Researcher: A phenylalanine juts from a helix of the target, an archaeal K Homology domain-containing protein, and the starting nanobody gathers several side chains around it.

Target: MLRVADVINAIGRGFSPENAFLLLDDESLLFDVISIAHLTPKTLKRIKGRVIGRNGRTRRVIEDVTGVKISVYGKSIGIIGYPHQAIAAHDAIEMLINGSPHSAVYSFLEKKQRAEERFFFADDKRR

Starting nanobody: QVQLVESGGGLVQAGGSLRLSCAASGRTSGISMVGWFRQAPGKERESVAAISNGNGRTHYADSVKGRFTISRDNSKNTVYLQMNSLKPEDTAVYYCAALVEGGGRGGSFETYWGQGTQVTVSS

Computed backbone of the complex, before any changes:
Amino acid sequence: MLRVADVINAIGRGFSPENAFLLLDDESLLFDVISIAHLTPKTLKRIKGRVIGRNGRTRRVIEDVTGVKISVYGKSIGIIGYPHQAIAAHDAIEMLINGSPHSAVYSFLEKKQRAEERFFFADDKRR
Amino acid sequence: QVQLVESGGGLVQAGGSLRLSCAASGRTSGISMVGWFRQAPGKERESVAAISNGNGRTHYADSVKGRFTISRDNSKNTVYLQMNSLKPEDTAVYYCAALVEGGGRGGSFETYWGQGTQVTVSS
Repeated sequence: MLRVADVINAIGRGFSPENAFLLLDDESLLFDVISIAHLTPKTLKRIKGRVIGRNGRTRRVIEDVTGVKISVYGKSIGIIGYPHQAIAAHDAIEMLINGSPHSAVYSFLEKKQRAEERFFFADDKRR
Repeated sequence: QVQLVESGGGLVQAGGSLRLSCAASGRTSGISMVGWFRQAPGKERESVAAISNGNGRTHYADSVKGRFTISRDNSKNTVYLQMNSLKPEDTAVYYCAALVEGGGRGGSFETYWGQGTQVTVSS
């Protein structure tokens, strides 16, 4: 089963067994990997620090807003989540890799939440 | 770039149930939220229910809480509206709509609409 290989790879990418085993429980979950193996050791350390954030805050914010699980381990950043969640988390992480300020990443995530609220509650439904 | 096709509408007696489906195709990866809206003749379109693709959060209009359930099959790009305990005032054309994130990290959002499916609840 290809899902077993995904679980093994997720553990190898630093996910806990509990989180990796989610891939077996739900066929809709995706395991996505952002490789940062091409970066110099100095840049790699800096990027990993940016994604985790002080006291893990940045990773926690991304996980809370998107619903994914994130692992920053070795030369990769792993994402477990449903396809649409994983895309949002991937975009936020790419912003961090590309040097965007953390405030811009948080603003991106908050803008997404506000757009969803306007979609349901705003007067544009009247048109 | 996103096409939405509703199905499952029809005629049902009061107290009955229907399940609406909204199938998304095209560039579905950018869909942030999918919702159901309805418009009765002579009335303004109103929101019914919505589900976030991100965290799965749902919203319901007060008039349908406890009777309608929105759900998503992530593997099929399909959103469902289970409508139970239907009332004549639920009679309307039901539209599926998708909130789609534009390109880029500071992206704009755009709403795509389906063609609608008629739900008629007889007394």

Modeller: That is target Phe119. Every structure and binding effect here is computed, not measured. Nanobody numbering simply runs along the chain.

Researcher: The first candidate pairs p.Ser29Glu in CDR1 with p.Gly106Glu in CDR3. The serine grazes target His84 and Ile87, the glycine target Lys111. Is it a poorer binder?

Modeller: No, it is predicted to be equivalent, so both swaps are dropped. Glu106 rests against target Phe108, while Glu29 only brushes His84. Neither charge finds a salt bridge.

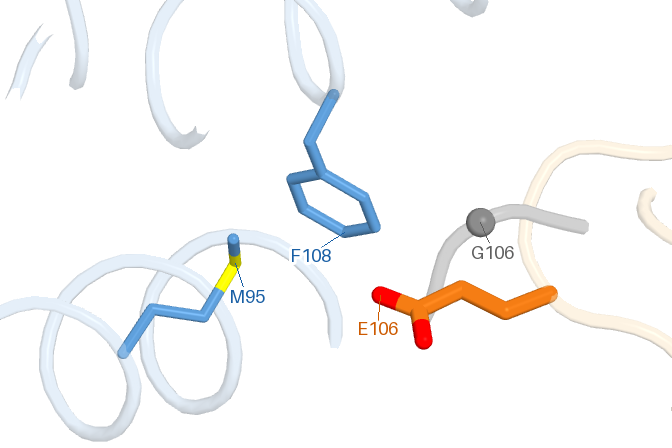
p.Gly106Glu near target Met95 and Phe108, with the old binder overlaid on the new pose, the old side chain gray, the new orange and target residues blue. In every panel, a dashed line is a polar contact in that particular model; the text follows the consensus of the predictions, so the two can differ.

Researcher: Met33 in CDR1 lies against target Glu116 and Phe119. Is p.Met33Ala an upgrade?

Modeller: Yes, a predicted upgrade, and the new baseline. Alanine keeps both contacts, binder Ala50 reaches Phe119, and binder Ser29 gains a backbone hydrogen bond to target His84. A smaller side chain probably lets the surfaces settle closer.

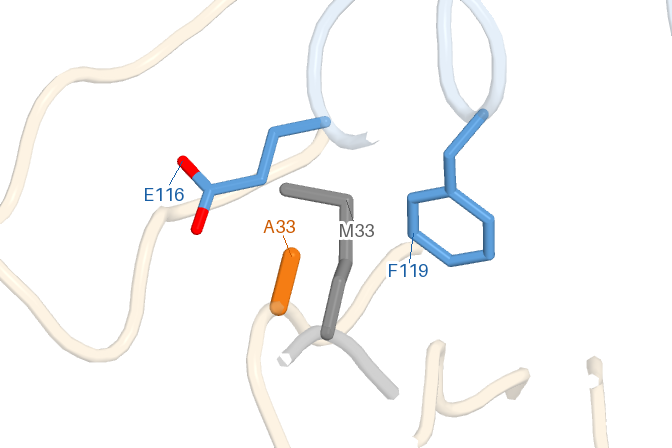
p.Met33Ala beside target Glu116 and Phe119.

Researcher: Gly54 in CDR2 makes a backbone hydrogen bond to target Gln85, and Gly107 in CDR3 skims target Lys111. Which way would p.Gly54Leu with p.Gly107Leu move binding?

Modeller: Upward in the prediction, so both join the baseline. Leu54 keeps the bond and adds packing with target Thr66, His84 and Lys112, while Leu107 leans on Lys111. Binder Asn53 loses a backbone bond to Gln85. The leucines plausibly fill space that glycine leaves empty, though their shares cannot be separated.

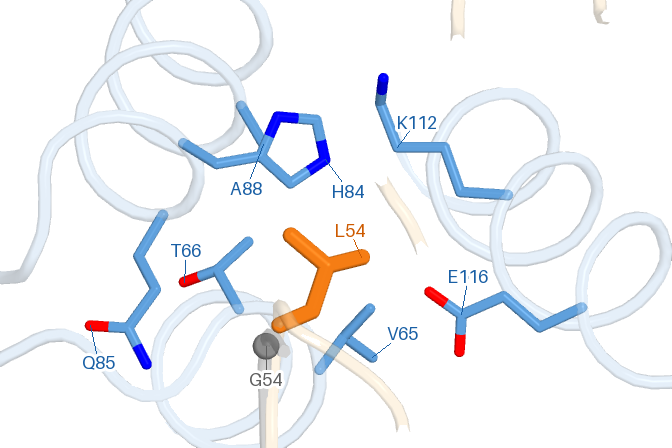
p.Gly54Leu among target Val65, Thr66, His84, Gln85, Ala88, Lys112 and Glu116.

Researcher: Leu99 in CDR3 touches target Ala115, Glu116 and Phe119. Is p.Leu99Glu a gain, a loss or neutral?

Modeller: A predicted loss. Glutamate forms a salt bridge with target Arg118 but keeps only Phe119 of the old contacts. The pose shifts, and binder Ser32 loses its hydrogen bond to Glu116. The bridge apparently cannot replace leucine's nonpolar fit.

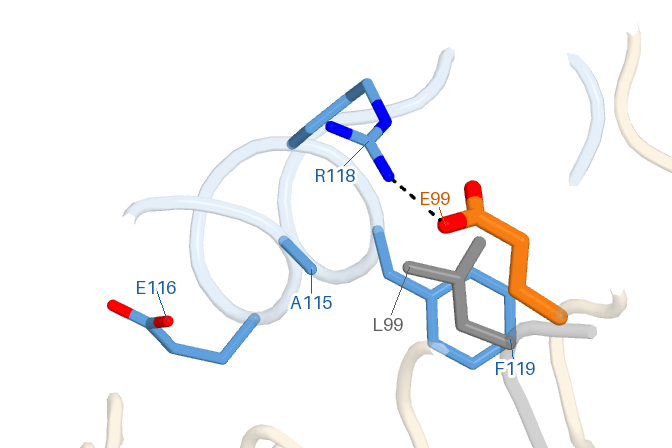
p.Leu99Glu with target Ala115, Glu116, Arg118 and Phe119.

Researcher: Phe109, also in CDR3, sits against target Lys112 and Ala115. Does p.Phe109Ile bind more strongly than the baseline?

Modeller: No, it is modelled as weaker. Isoleucine hardly reaches Ala115, and the bond from binder Ser32 to target Glu116 disappears. A short, branched side chain may cover this helix less well than a ring.

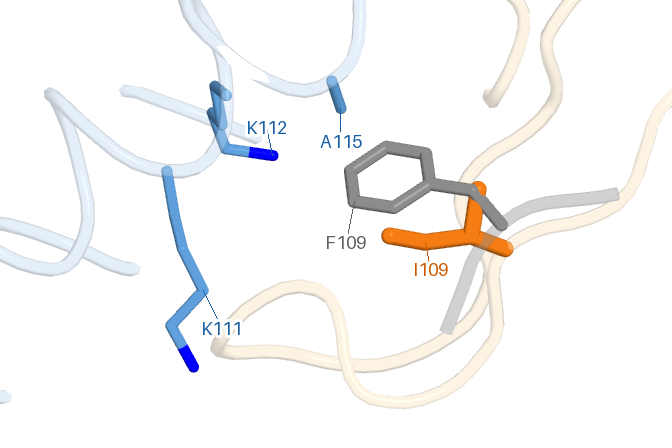
p.Phe109Ile facing target Lys111, Lys112 and Ala115.

Researcher: Take p.Ser29Ala with p.Ala33Glu. Ser29 has its backbone bond to target His84, and Ala33 meets target Glu116 and Phe119. Is this candidate a poorer binder?

Modeller: Yes, far poorer by prediction, with no reliable pose to read contacts from. I suspect the larger, negative Glu33 fits badly beside Glu116, but neither swap appears alone.

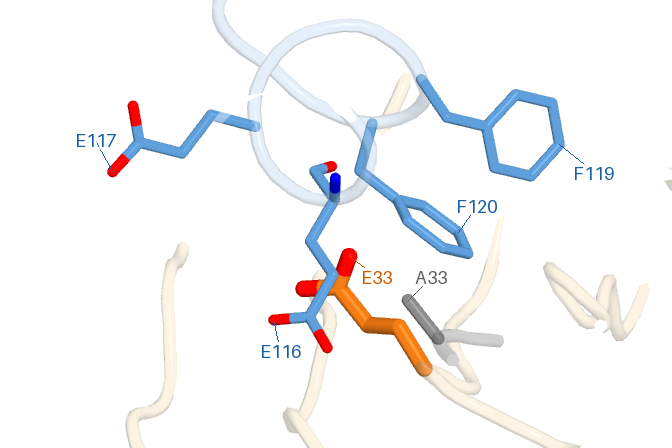
p.Ala33Glu with target Glu116, Glu117, Phe119 and Phe120.

Researcher: Back to Phe109, on target Lys112 and Ala115. Is p.Phe109Trp an upgrade?

Modeller: No, more of a sidegrade in the model, so phenylalanine stays. Tryptophan keeps both contacts and adds target Lys111, which suggests that a ring suits this spot. Binder Ser32 again loses its bond to Glu116, so that loss alone probably doesn't explain isoleucine's result.

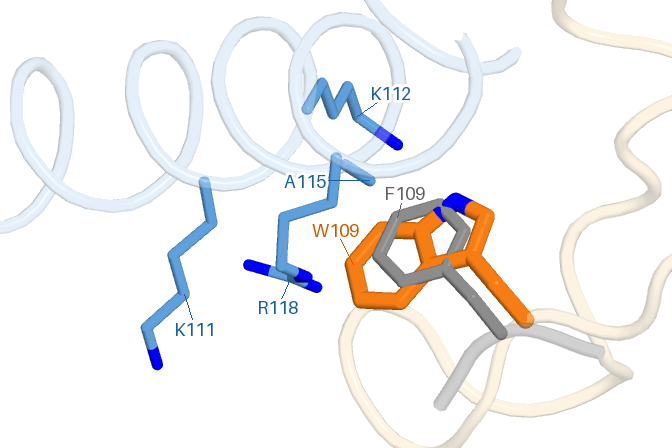
p.Phe109Trp with target Lys111, Lys112, Ala115 and Arg118.

Researcher: Where would p.Leu99His send binding, given leucine's contacts with target Ala115, Glu116 and Phe119?

Modeller: Downward, as computed. Histidine holds only Phe119, the pose moves, and binder Ser32 and Ser52 both lose hydrogen bonds to Glu116. Like glutamate, this polar replacement seems unable to fill leucine's place against the helix.

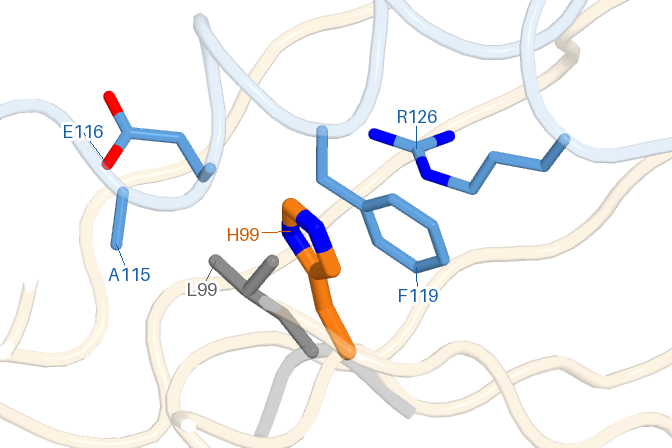
p.Leu99His with target Ala115, Glu116, Phe119 and Arg126.

Researcher: Ser32 in CDR1 hydrogen-bonds to target Glu116, and Phe109 covers target Lys112 and Ala115. How would you label p.Ser32Tyr with p.Phe109Arg?

Modeller: A large predicted loss, with no trustworthy pose. Tyrosine may be too bulky for serine's place, and arginine would bring positive charge near target lysines. Either or both could be responsible.

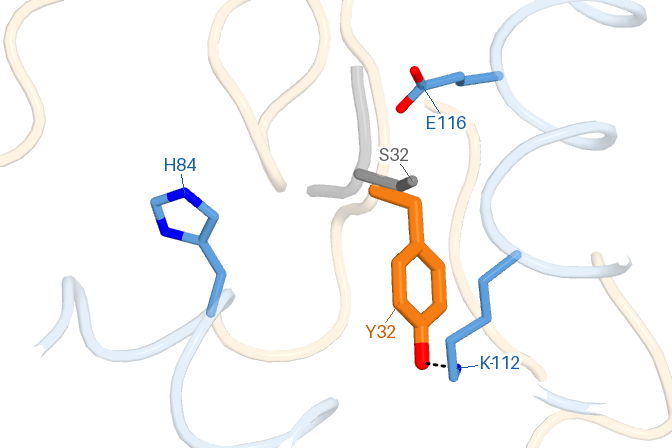
p.Ser32Tyr with target His84, Lys112 and Glu116.

Researcher: Now p.Leu54Phe with p.Leu99Arg. Leu54 contacts target Thr66, His84, Gln85 and Lys112, and Leu99 contacts target Ala115, Glu116 and Phe119. Is the candidate stronger?

Modeller: No, it is expected to bind more weakly. Phe54 trades Thr66 for target Ala88 and Ala115. Arg99 keeps only Phe119, and binder Ser32 and Ser52 lose their bonds to Glu116. That resembles the other Leu99 swaps and points toward arginine, without clearing Phe54.

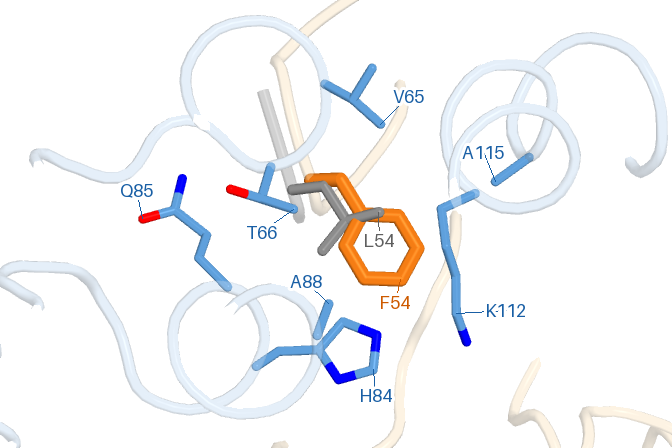
p.Leu54Phe among target Val65, Thr66, His84, Gln85, Ala88, Lys112 and Ala115.

Researcher: Ala33 rests on target Glu116 and Phe119, while Arg57 in CDR2 just brushes target Asp64 and Gln113. Does p.Ala33Ser with p.Arg57Asn give a poorer binder?

Modeller: Yes, the prediction is poorer. Ser33 keeps both contacts, Asn57 has no lasting partner, and binder Ser29 loses its bond to target His84. The cost might come from a hydroxyl beside Phe119 or from removing a positive charge near acidic target residues.

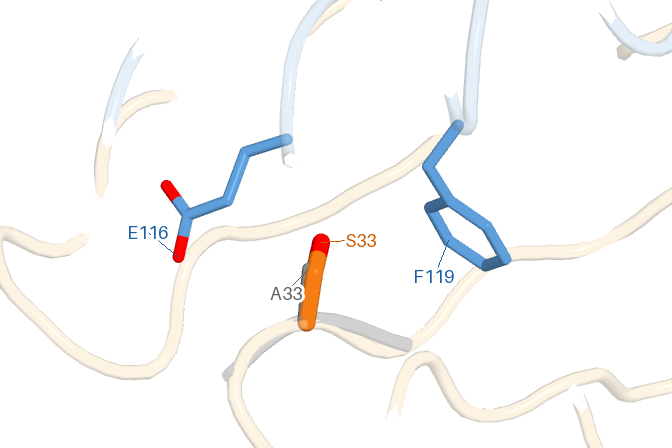
p.Ala33Ser beside target Glu116 and Phe119.

Researcher: Gly106 makes only glancing contact with target Lys112. Is p.Gly106Pro an upgrade?

Modeller: Yes, a computed upgrade, and it is carried forward. Proline merely grazes target Asp91 and Phe108, so contacts don't explain it. It may stiffen a glycine-rich CDR3 in a useful shape.

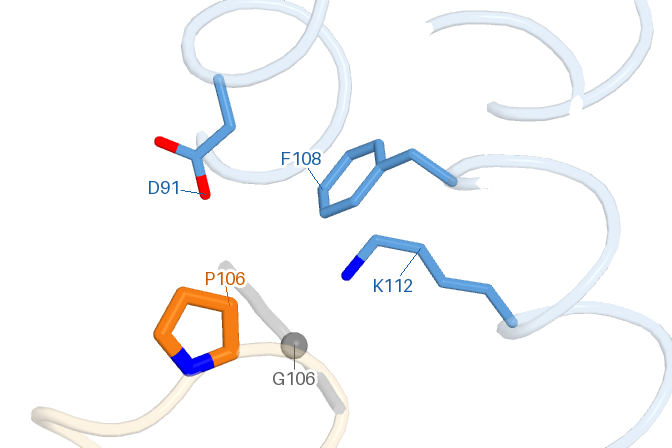
p.Gly106Pro near target Asp91, Phe108 and Lys112.

Researcher: Asn53 in CDR2 lies against target His84 and makes a backbone bond to it, and Phe109 now rests on target Ala115. In what direction would p.Asn53Ser with p.Phe109Tyr move binding?

Modeller: Upward, the model says, and both enter the baseline. Ser53 keeps the backbone bond, and Tyr109 keeps a ring on Ala115. Binder Asn55 gains packing and a hydrogen bond to the backbone at target Val65, while Leu54 leaves Lys112. CDR2 may be seated better, but neither swap can claim the credit alone.

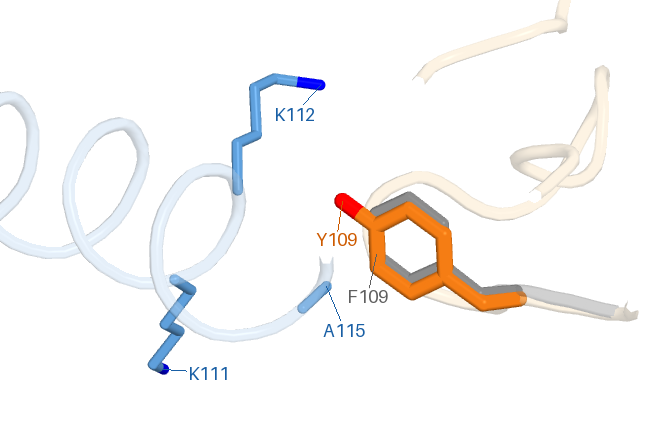
p.Phe109Tyr with target Lys111, Lys112 and Ala115.

Researcher: In CDR1, Ser29 now skims target Pro83, His84 and Ile87, and Val34 skims target Phe119. Is p.Ser29Phe with p.Val34Thr a gain, a loss or neutral?

Modeller: Neutral in the prediction, so neither is kept. Phe29 settles against Pro83, and Thr34 stays at the fringe of Phe119. Both positions seem too peripheral for these changes to matter.

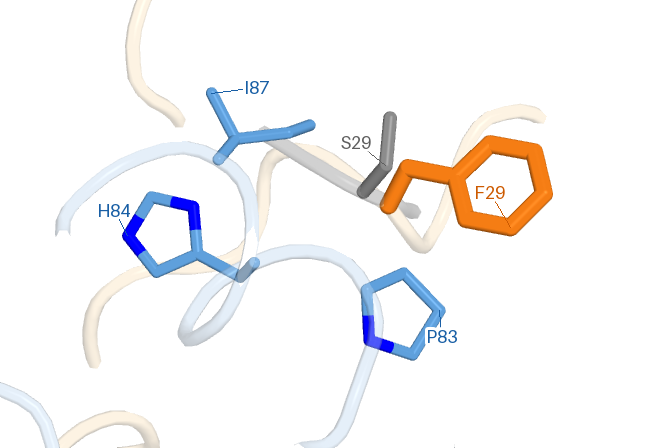
p.Ser29Phe near target Pro83, His84 and Ile87.

Researcher: In this baseline, Arg57 forms a salt bridge with target Glu117. Is the p.Arg57Lys candidate a stronger binder?

Modeller: No, it is modelled as equivalent, and arginine stays. Lysine only just reaches Glu117. The bridge itself may be dispensable, at least while the positive charge remains.

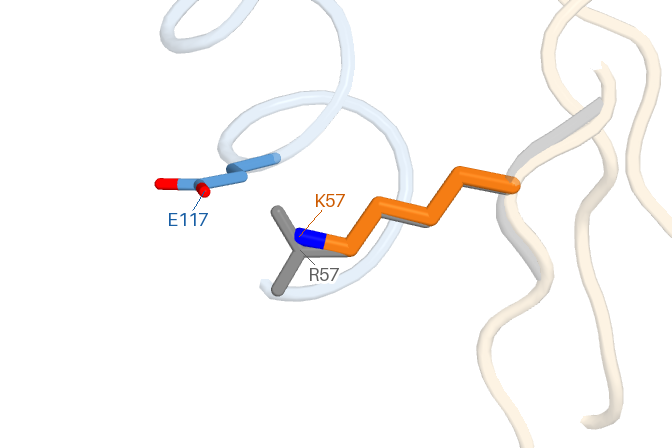
p.Arg57Lys beside target Glu117.

Researcher: Ser53 has its backbone bond to target His84, and Gly103 in CDR3 has no regular partner. Is p.Ser53Asn with p.Gly103Pro a poorer binder?

Modeller: No, predicted binding is about level, and the baseline stands. Asn53 grazes target His84 and Gln85, and Pro103 finds no partner either. Binder Asn55 loses target Val65, but Leu54 regains target Lys112, and binder Ser32 and Glu101 meet His84. These changes may offset one another.

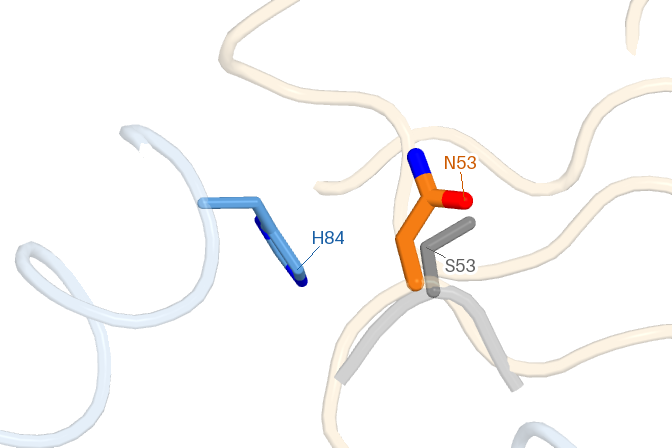
p.Ser53Asn beside target His84.

Researcher: Which design comes out best, and what does this target want?

Modeller: The best carries p.Met33Ala, p.Asn53Ser, p.Gly54Leu, p.Gly106Pro, p.Gly107Leu and p.Phe109Tyr. It is predicted to bind far better than the start, with a confidently modelled interface.

Its sequence: QVQLVESGGGLVQAGGSLRLSCAASGRTSGISAVGWFRQAPGKERESVAAISSLNGRTHYADSVKGRFTISRDNSKNTVYLQMNSLKPEDTAVYYCAALVEGGGRPLSYETYWGQGTQVTVSS

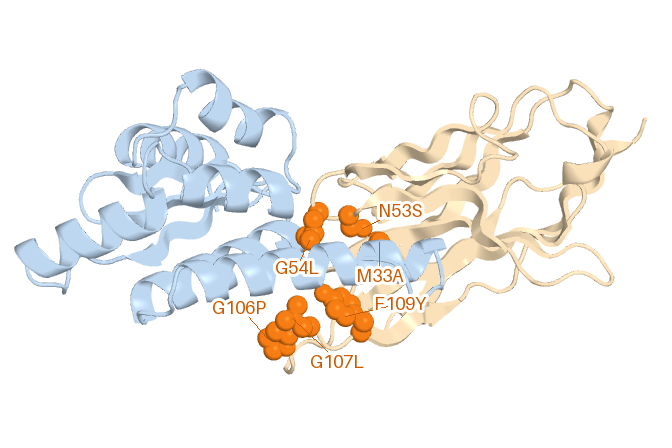
The whole final complex, with the target pale blue, the binder pale orange and side chains that differ from the start as orange spheres.

Modeller: The predictions favor a largely nonpolar cradle for the target's aromatic residues. Binder Ala33, Phe37, Ala97, Leu99 and Thr111 surround target Phe119, while Ser47, Ala50 and His59 cover target Phe120. Position 33 does best small and nonpolar, and 99 as leucine.

Around that core, they favor leucine at binder 54, against target Thr66, His84 and Gln85, together with leucine at 107, against target Phe108, Lys111 and Lys112. Proline suits 106, and an aromatic ring suits 109, over target Ala115. Binder Ser32 and Ser52 hydrogen-bond to target Glu116, and binder Arg57 and Glu101 pair with target Glu117 and Lys112.

They argue against polar or charged replacements for binder Leu99, even one that gains a salt bridge, and against isoleucine at 109. Glutamate at 33, tyrosine at 32 and arginine at 109 also look risky, though each appears only alongside another swap.